Q: The target is an ArsC/Spx/MgsR family protein from Lactococcus garvieae, or possibly one domain of it: MINIYYRKNTSSSKKALDWFQAHSIFVDKHKMDQIPWDELIRLLSLTENGMSDILKRTSKVNRQTKKKIDYLMELSFNEAIYYMKSHTEILQDPIIIENQKYLVGYNKDEIRQFIPKDRLTWAGDARAIWQE

The starting design is an 86-residue minibinder: MKKKKEKSKEEMEELAKELEKVMMDKPPLFGNLLAKIYYRIKEGEFKTLEEIEEALDREENSVKNKEQKEFVKSIKEIVKEFFEKN

Computed backbone of the complex, before any changes:
Amino acid sequence: MINIYYRKNTSSSKKALDWFQAHSIFVDKHKMDQIPWDELIRLLSLTENGMSDILKRTSKVNRQTKKKIDYLMELSFNEAIYYMKSHTEILQDPIIIENQKYLVGYNKDEIRQFIPKDRLTWAGDARAIWQE
Amino acid sequence: MKKKKEKSKEEMEELAKELEKVMMDKPPLFGNLLAKIYYRIKEGEFKTLEEIEEALDREENSVKNKEQKEFVKSIKEIVKEFFEKN
């Protein structure tokens, strides 16, 4: 099951939702503030660089959002998870998760990892190489 | 591969609970490192000390920060102690 946590009125979330619909791929839709506590930690376990991979880049956000991100980095891991759930505006959107696969933000190439295997072409699919 | 004593599902769940306590109290940078191995242990991927040590060696080598490397080493010691006690 593919879960997508989306933000209303953002280009990135709309592009991802439209992409899944256009490819007839079923997703379970949730708003960003509905991401479960344990799902968020599991997402972090899959990232290369942890929270920095799911947070908005501080160079691209307003001063208030940057302060929230800076504050979060002073907390314990447990407190930071709680803070992220209470202040999802500091996170990139959408967040897309299926088992060991994830995508944070919209990327036209990376979103293709969610195409069901029975629809992948036989010749030269290199997706397994990208997973290493 | 030299296989050591295997631990039961229940014993591995107890190890996961011990690691969870450590994970939750650390700053985000260190908590995330532990989360990577924590979920694999919790989901039953490993049964022996050697399997977990190999995974932790890979994680240690993948990080560049000296404090992160030392943290991974400390997790190895916690895991070793768990296997020696049980």

Where do they meet?

A: Binder Met23, Met24 and Lys26 lie against a patch formed by target Trp37, Phe77 and Asn78. The binder's second helix runs past target Met51, Leu44 and Ser45 to Arg42. Every structure and outcome here is a computed prediction, unchecked by experiment.

Q: What does editing binder Met24 to Gln and Lys26 to Val do to binding?

A: It weakens predicted binding. Position 24 loses its packing against target Trp37 and trades a backbone hydrogen bond with target Asn78 for one to Ser76. Val26 keeps the backbone bond to target Phe77. Neither edit can be blamed alone.

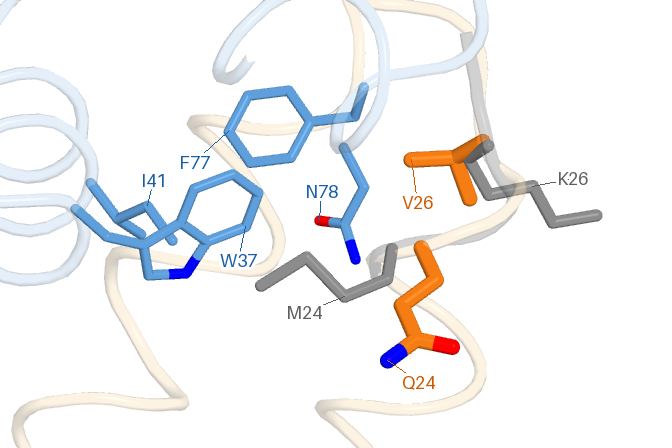
Met24 to Gln and Lys26 to Val near target Trp37, Phe77 and Asn78, with old side chains gray, new ones orange and target residues blue. Each close-up shows one of several predicted models, with close polar atoms joined by dashes; the discussion ignores those that don't recur across predictions.

Q: Can a design with Pro28 to Arg and Lys36 to Tyr out-bind the start?

A: No, it is predicted to fall far short. Pro28 lay against target Met51, and Lys36 hydrogen-bonded to the backbone of target Thr47. The variant has no reliable placement, so its contacts are unknown.

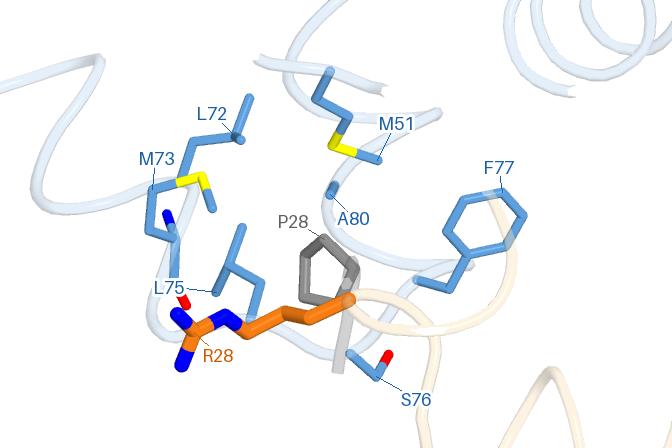
Pro28 to Arg, overlaid on the earlier pose near target Met51, Met73 and Phe77.

Q: Is Asn32 to Val harmful or helpful to the complex?

A: Very helpful, in the prediction. Valine keeps asparagine's contacts with target Leu44 and Gly50 and adds Met51 and Phe77. This greasy patch probably suits a compact hydrocarbon better than an amide that needs hydrogen-bond partners. This becomes the best design so far.

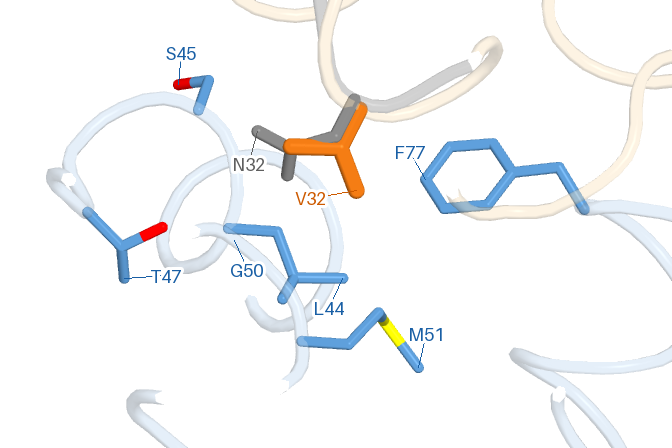
Asn32 to Val among target Leu44, Gly50, Met51 and Phe77.

Q: What does adding Leu34 to Ala, Tyr39 to Val and Phe46 to Leu do?

A: It strengthens predicted binding, and all three carry forward. Val39 stays against target Arg42 and Ser45 but gives up tyrosine's contacts with target Asp38 and Ile41, while binder Met23 now reaches Ile41. Positions 34 and 46 have no lasting target contact. The smaller valine may let the helices settle differently, though its contribution isn't isolated.

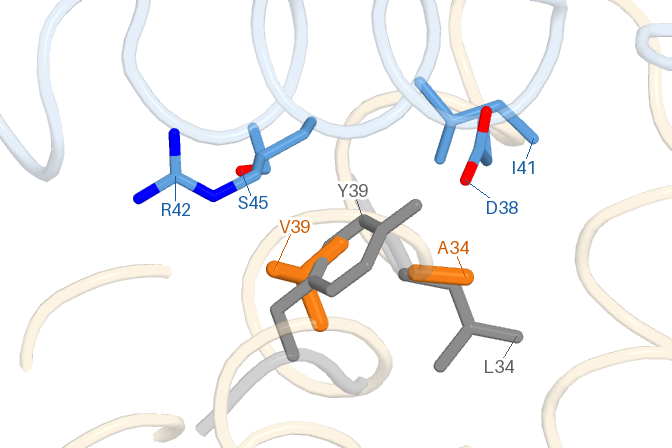
Tyr39 to Val and Leu34 to Ala, with target Ile41, Arg42 and Ser45.

Q: Can Pro28 to Phe with Leu29 to Met beat the best design so far?

A: No, the prediction is a tie, and ties are not kept. Phe28 reaches beyond target Met51 and Met73 to neighbors including Leu72, Phe77 and Met84, and Met29 rests on target Met73. But binder Val32 loses target Leu44 and Gly50, perhaps offsetting the gain.

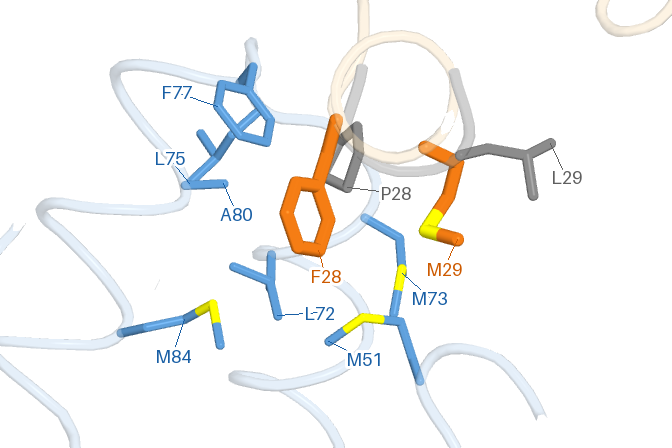
Pro28 to Phe and Leu29 to Met near target Met51, Met73 and Phe77.

Q: Is Met24 to Gln with Lys26 to Gln harmful or helpful?

A: Neither; it is modelled as roughly neutral. Gln24 holds target Asn78 but loses Trp37, Phe77 and Ile81, while Gln26 keeps the backbone bond to target Phe77. Binder Glu20 and Met23 now cover target Trp37, which may compensate.

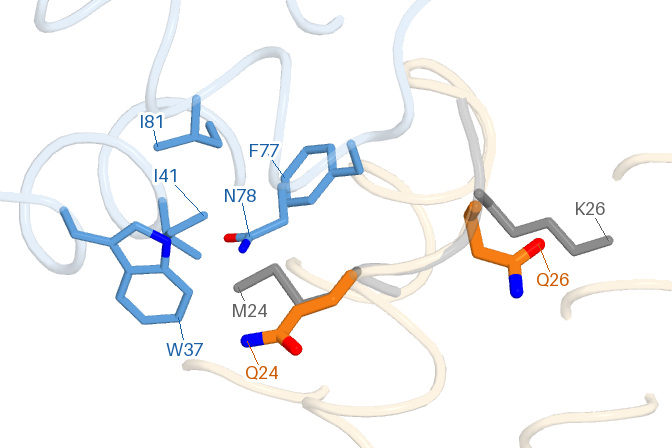
Met24 to Gln and Lys26 to Gln near target Trp37, Asn78 and Ile81.

Q: What do Met24 to Gln, Gly31 to Glu and Val39 to Gln do to binding?

A: They sharply weaken predicted binding, leaving no trustworthy arrangement of the complex. Gly31 only grazed target Phe77, and a charged side chain may fit poorly beside that ring, but the other edits could contribute.

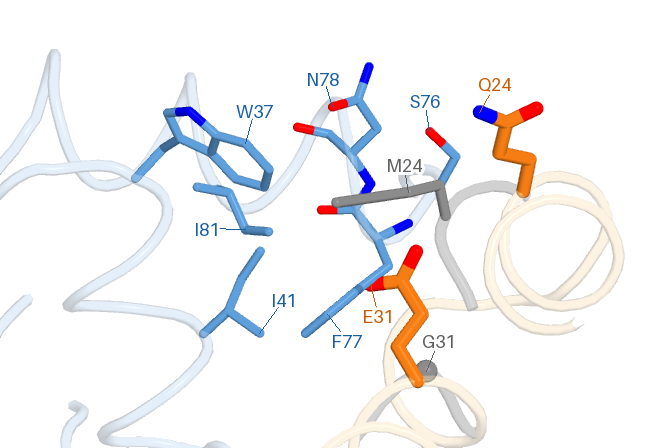
Met24 to Gln and Gly31 to Glu, overlaid on the earlier pose near target Trp37 and Phe77.

Q: Can Lys26 to Leu, Gly31 to Phe and Val32 to Ala give a tighter binder?

A: No, predicted binding falls far short. Phe31 gains target Met51, Ser76, Phe77 and Ala80, and Leu26 keeps its backbone bond. However, Ala32 merely brushes target Leu44 and Gly50, and binder Pro28 loses target Met51. The added ring apparently cannot replace the packing lost around it.

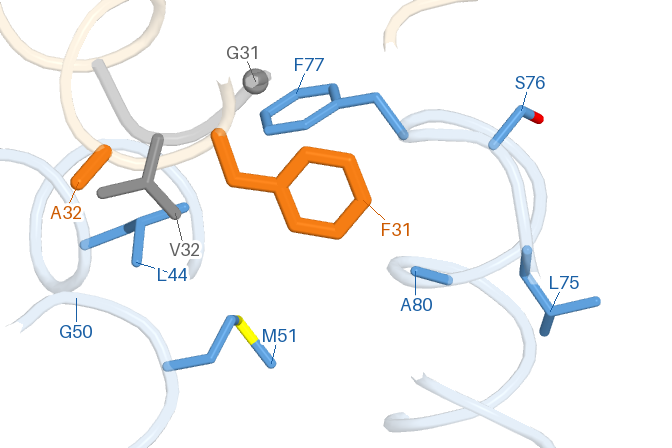
Gly31 to Phe and Val32 to Ala near target Leu44, Met51 and Phe77.

Q: Is Met24 to Tyr with Gly31 to Tyr harmful or helpful?

A: Very harmful, as modelled. Tyr24 loses target Trp37 and Ile81. Tyr31 lies against target Met51 and Phe77, while binder Pro28 loses the former and Met23 the latter. Bulk at 31 may displace its neighbors.

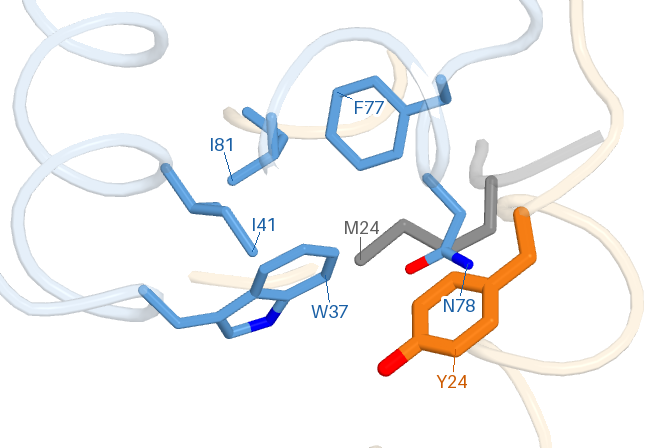
Met24 to Tyr near target Trp37, Asn78 and Ile81.

Q: What do Glu20 to Tyr and Glu59 to Leu do to binding?

A: They strengthen it in the prediction, and both carry forward. Glu20 had no lasting contact, whereas Tyr20 hydrogen-bonds to target Trp37. Binder Pro28 also gains target Phe77. Position 59 stays off the interface, so tyrosine is the likelier cause, though it isn't tested alone.

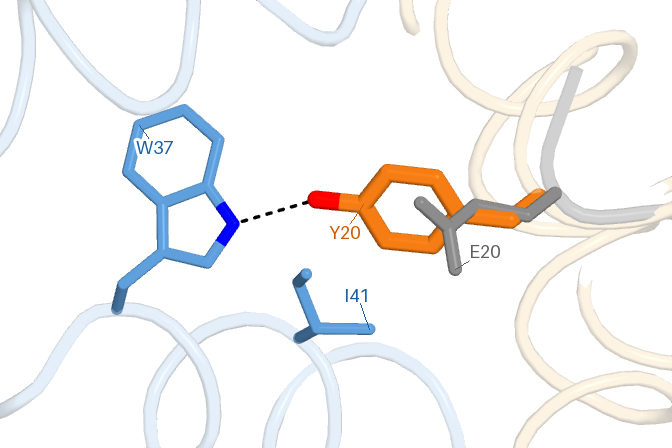
Glu20 to Tyr beside target Trp37 and Ile41.

Q: Can a variant with Lys26 to Ile, Gly31 to Asp and Val32 to Ile out-bind that design?

A: No, it is computed to fall far short, with no dependable binding position. All three original residues bordered target Phe77. A carboxylate or extra bulk there might disrupt the fit.

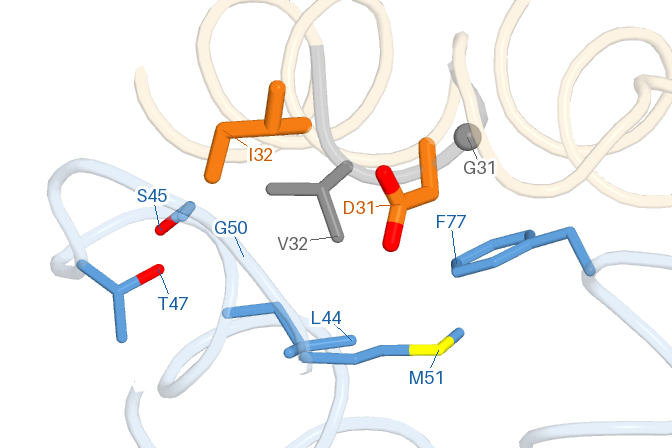
Val32 to Ile and Gly31 to Asp, with target Leu44, Met51 and Phe77.

Q: Do Lys3 to Gly and Glu14 to Lys harm or help?

A: Neither; predicted binding is about level. Neither position engages the target steadily, before or after.

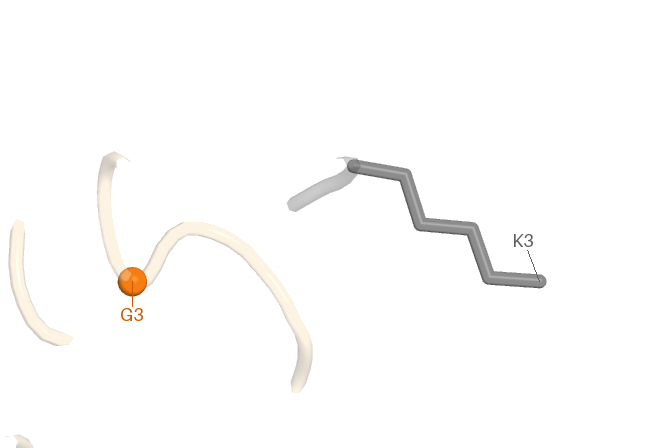
Lys3 to Gly, with the old binder overlaid on the new pose and no target residue nearby.

Q: What do Asp25 to Pro, Gln68 to Glu and Ile78 to Val do?

A: Nothing notable; predicted binding holds steady. Position 25 still skims target Ser76, and the other two stay off the interface. Elsewhere, gains and losses may cancel: binder Lys42 forms a salt bridge with target Asp38, for example, while Val32 loses target Met51.

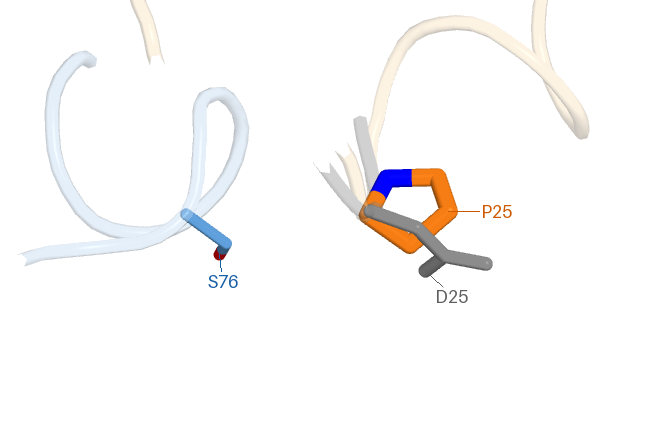
Asp25 to Pro beside target Ser76.

Q: Can Pro27 to Tyr, Val32 to Phe and Val39 to Glu beat the best design so far?

A: No, the prediction is far worse. Tyr27 meets target Glu74, and Glu39 retains target Arg42 and Ser45. Phe32 gains target Asn49 but loses Met51 and Phe77, suggesting that the ring is too large for valine's niche.

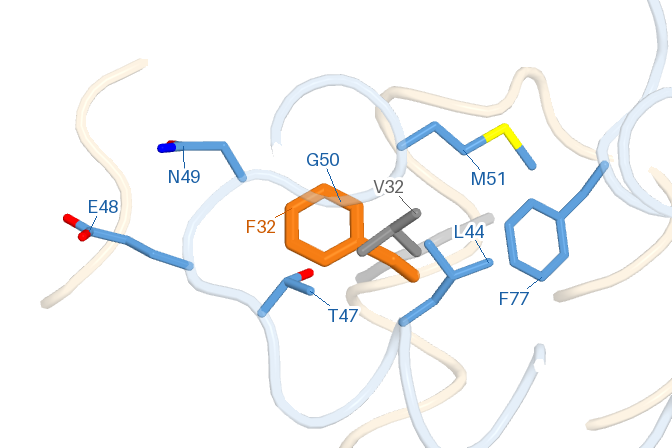
Val32 to Phe near target Leu44, Asn49, Met51 and Phe77.

Q: Is Pro27 to Arg alone harmful or helpful?

A: Neither; the computed effect is roughly neutral. Proline lightly touched target Met73 and Leu75 through Phe77, while arginine leans on target Glu74. This loop position seems to contribute little either way.

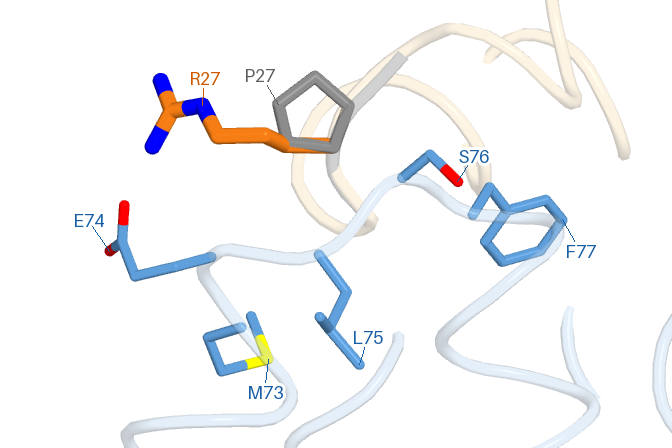
Pro27 to Arg beside target Met73 through Phe77.

Q: What do Glu14 to Lys, Lys26 to Gln and Lys85 to Asn do to binding?

A: It is predicted to hold steady. Positions 14 and 85 are off the interface, and Gln26 preserves the backbone bond to target Phe77. Binder Lys42 pairs with target Asp38, perhaps balancing contacts lost by binder Met24 and Pro28.

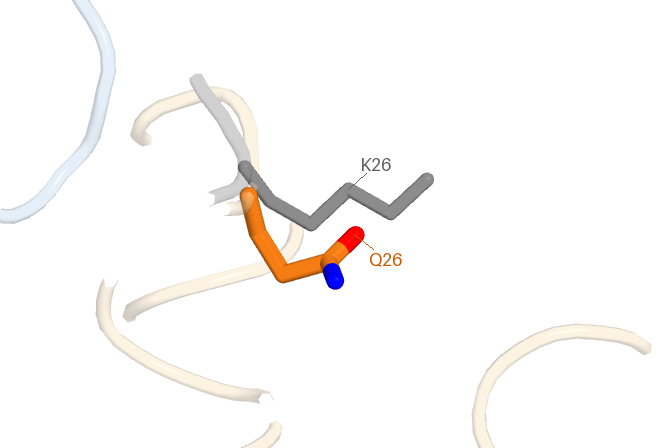
Lys26 to Gln, with no target residue close enough to draw.

Q: Can Val39 to Ile with Glu43 to Arg bind better?

A: No, it is predicted to fall short. Ile39 adds packing against target Ile41, but Glu43's salt bridge with target Arg42 gives way to neighboring positive charges. Repulsion plausibly outweighs the extra packing.

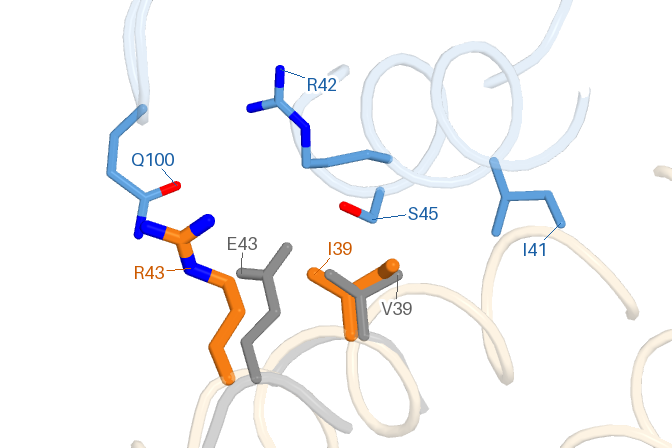
Val39 to Ile and Glu43 to Arg near target Ile41, Arg42 and Ser45.

Q: Are Glu13 to Leu, Lys26 to Gln and Leu49 to Glu harmful or helpful?

A: Neither, as modelled. Positions 13 and 49 make no lasting target contact, and Gln26 again keeps its backbone bond. Some contacts with target Phe77 and Met51 slip without evident cost.

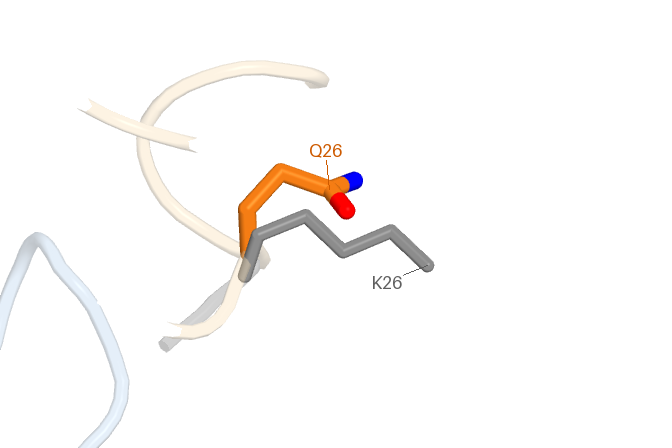
Lys26 to Gln, with no target residue in drawing range.

Q: What do Gly31 to Ser, Lys36 to Ala and Glu43 to Asp do to binding?

A: They greatly weaken predicted binding, and the binder cannot be placed with confidence. Alanine lacks the amine with which Lys36 could bond to the backbone of target Ser45 and Thr47. Aspartate has less reach toward target Arg42, and serine may crowd target Phe77. Any of these could matter.

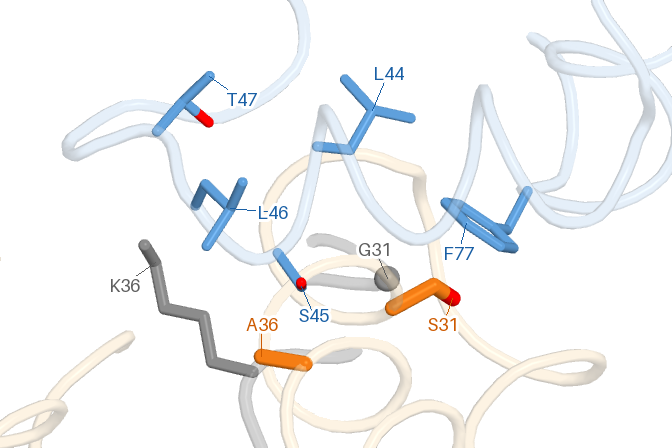
Lys36 to Ala and Gly31 to Ser, with target Ser45, Thr47 and Phe77.

Q: Which design comes out best overall?

A: The one combining Glu20 to Tyr, Asn32 to Val, Leu34 to Ala, Tyr39 to Val, Phe46 to Leu and Glu59 to Leu. Its interface is confidently modelled, and it is predicted to bind far better than the start: MKKKKEKSKEEMEELAKELYKVMMDKPPLFGVLAAKIYVRIKEGELKTLEEIEEALDRLENSVKNKEQKEFVKSIKEIVKEFFEKN

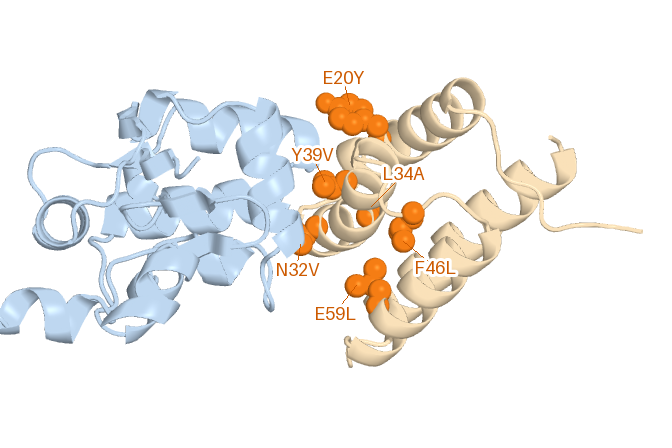
The final complex, with the target pale blue, the binder pale orange and side chains changed from the start as orange spheres.

Q: What does this target want from a binder?

A: The predictions favor compact hydrophobic packing on target Leu44, Met51 and Phe77. Binder Val32 is the clearest case, supported by Pro28, while Met23 and Met24 extend the cover toward target Ile41 and Trp37. Binder positions 24 and 26 also bond through their backbones to the target's Phe77 and Asn78 segment, and 26 accepts glutamine as readily as lysine.

Around that core, they favor a hydrogen-bond donor such as Lys36 for the target backbone at Ser45 and Thr47, and acidic Glu43 opposite target Arg42. Tyr20 beside target Trp37 and a small Val39 also appear useful. Evidence for these four comes only from combined edits.

They argue against a positive charge at binder position 43, against resizing Val32, and against replacing Gly31. Every design with a side chain at 31 fares far worse, although each carries other edits too. Added bulk does not appear to pay when it displaces packing already in place.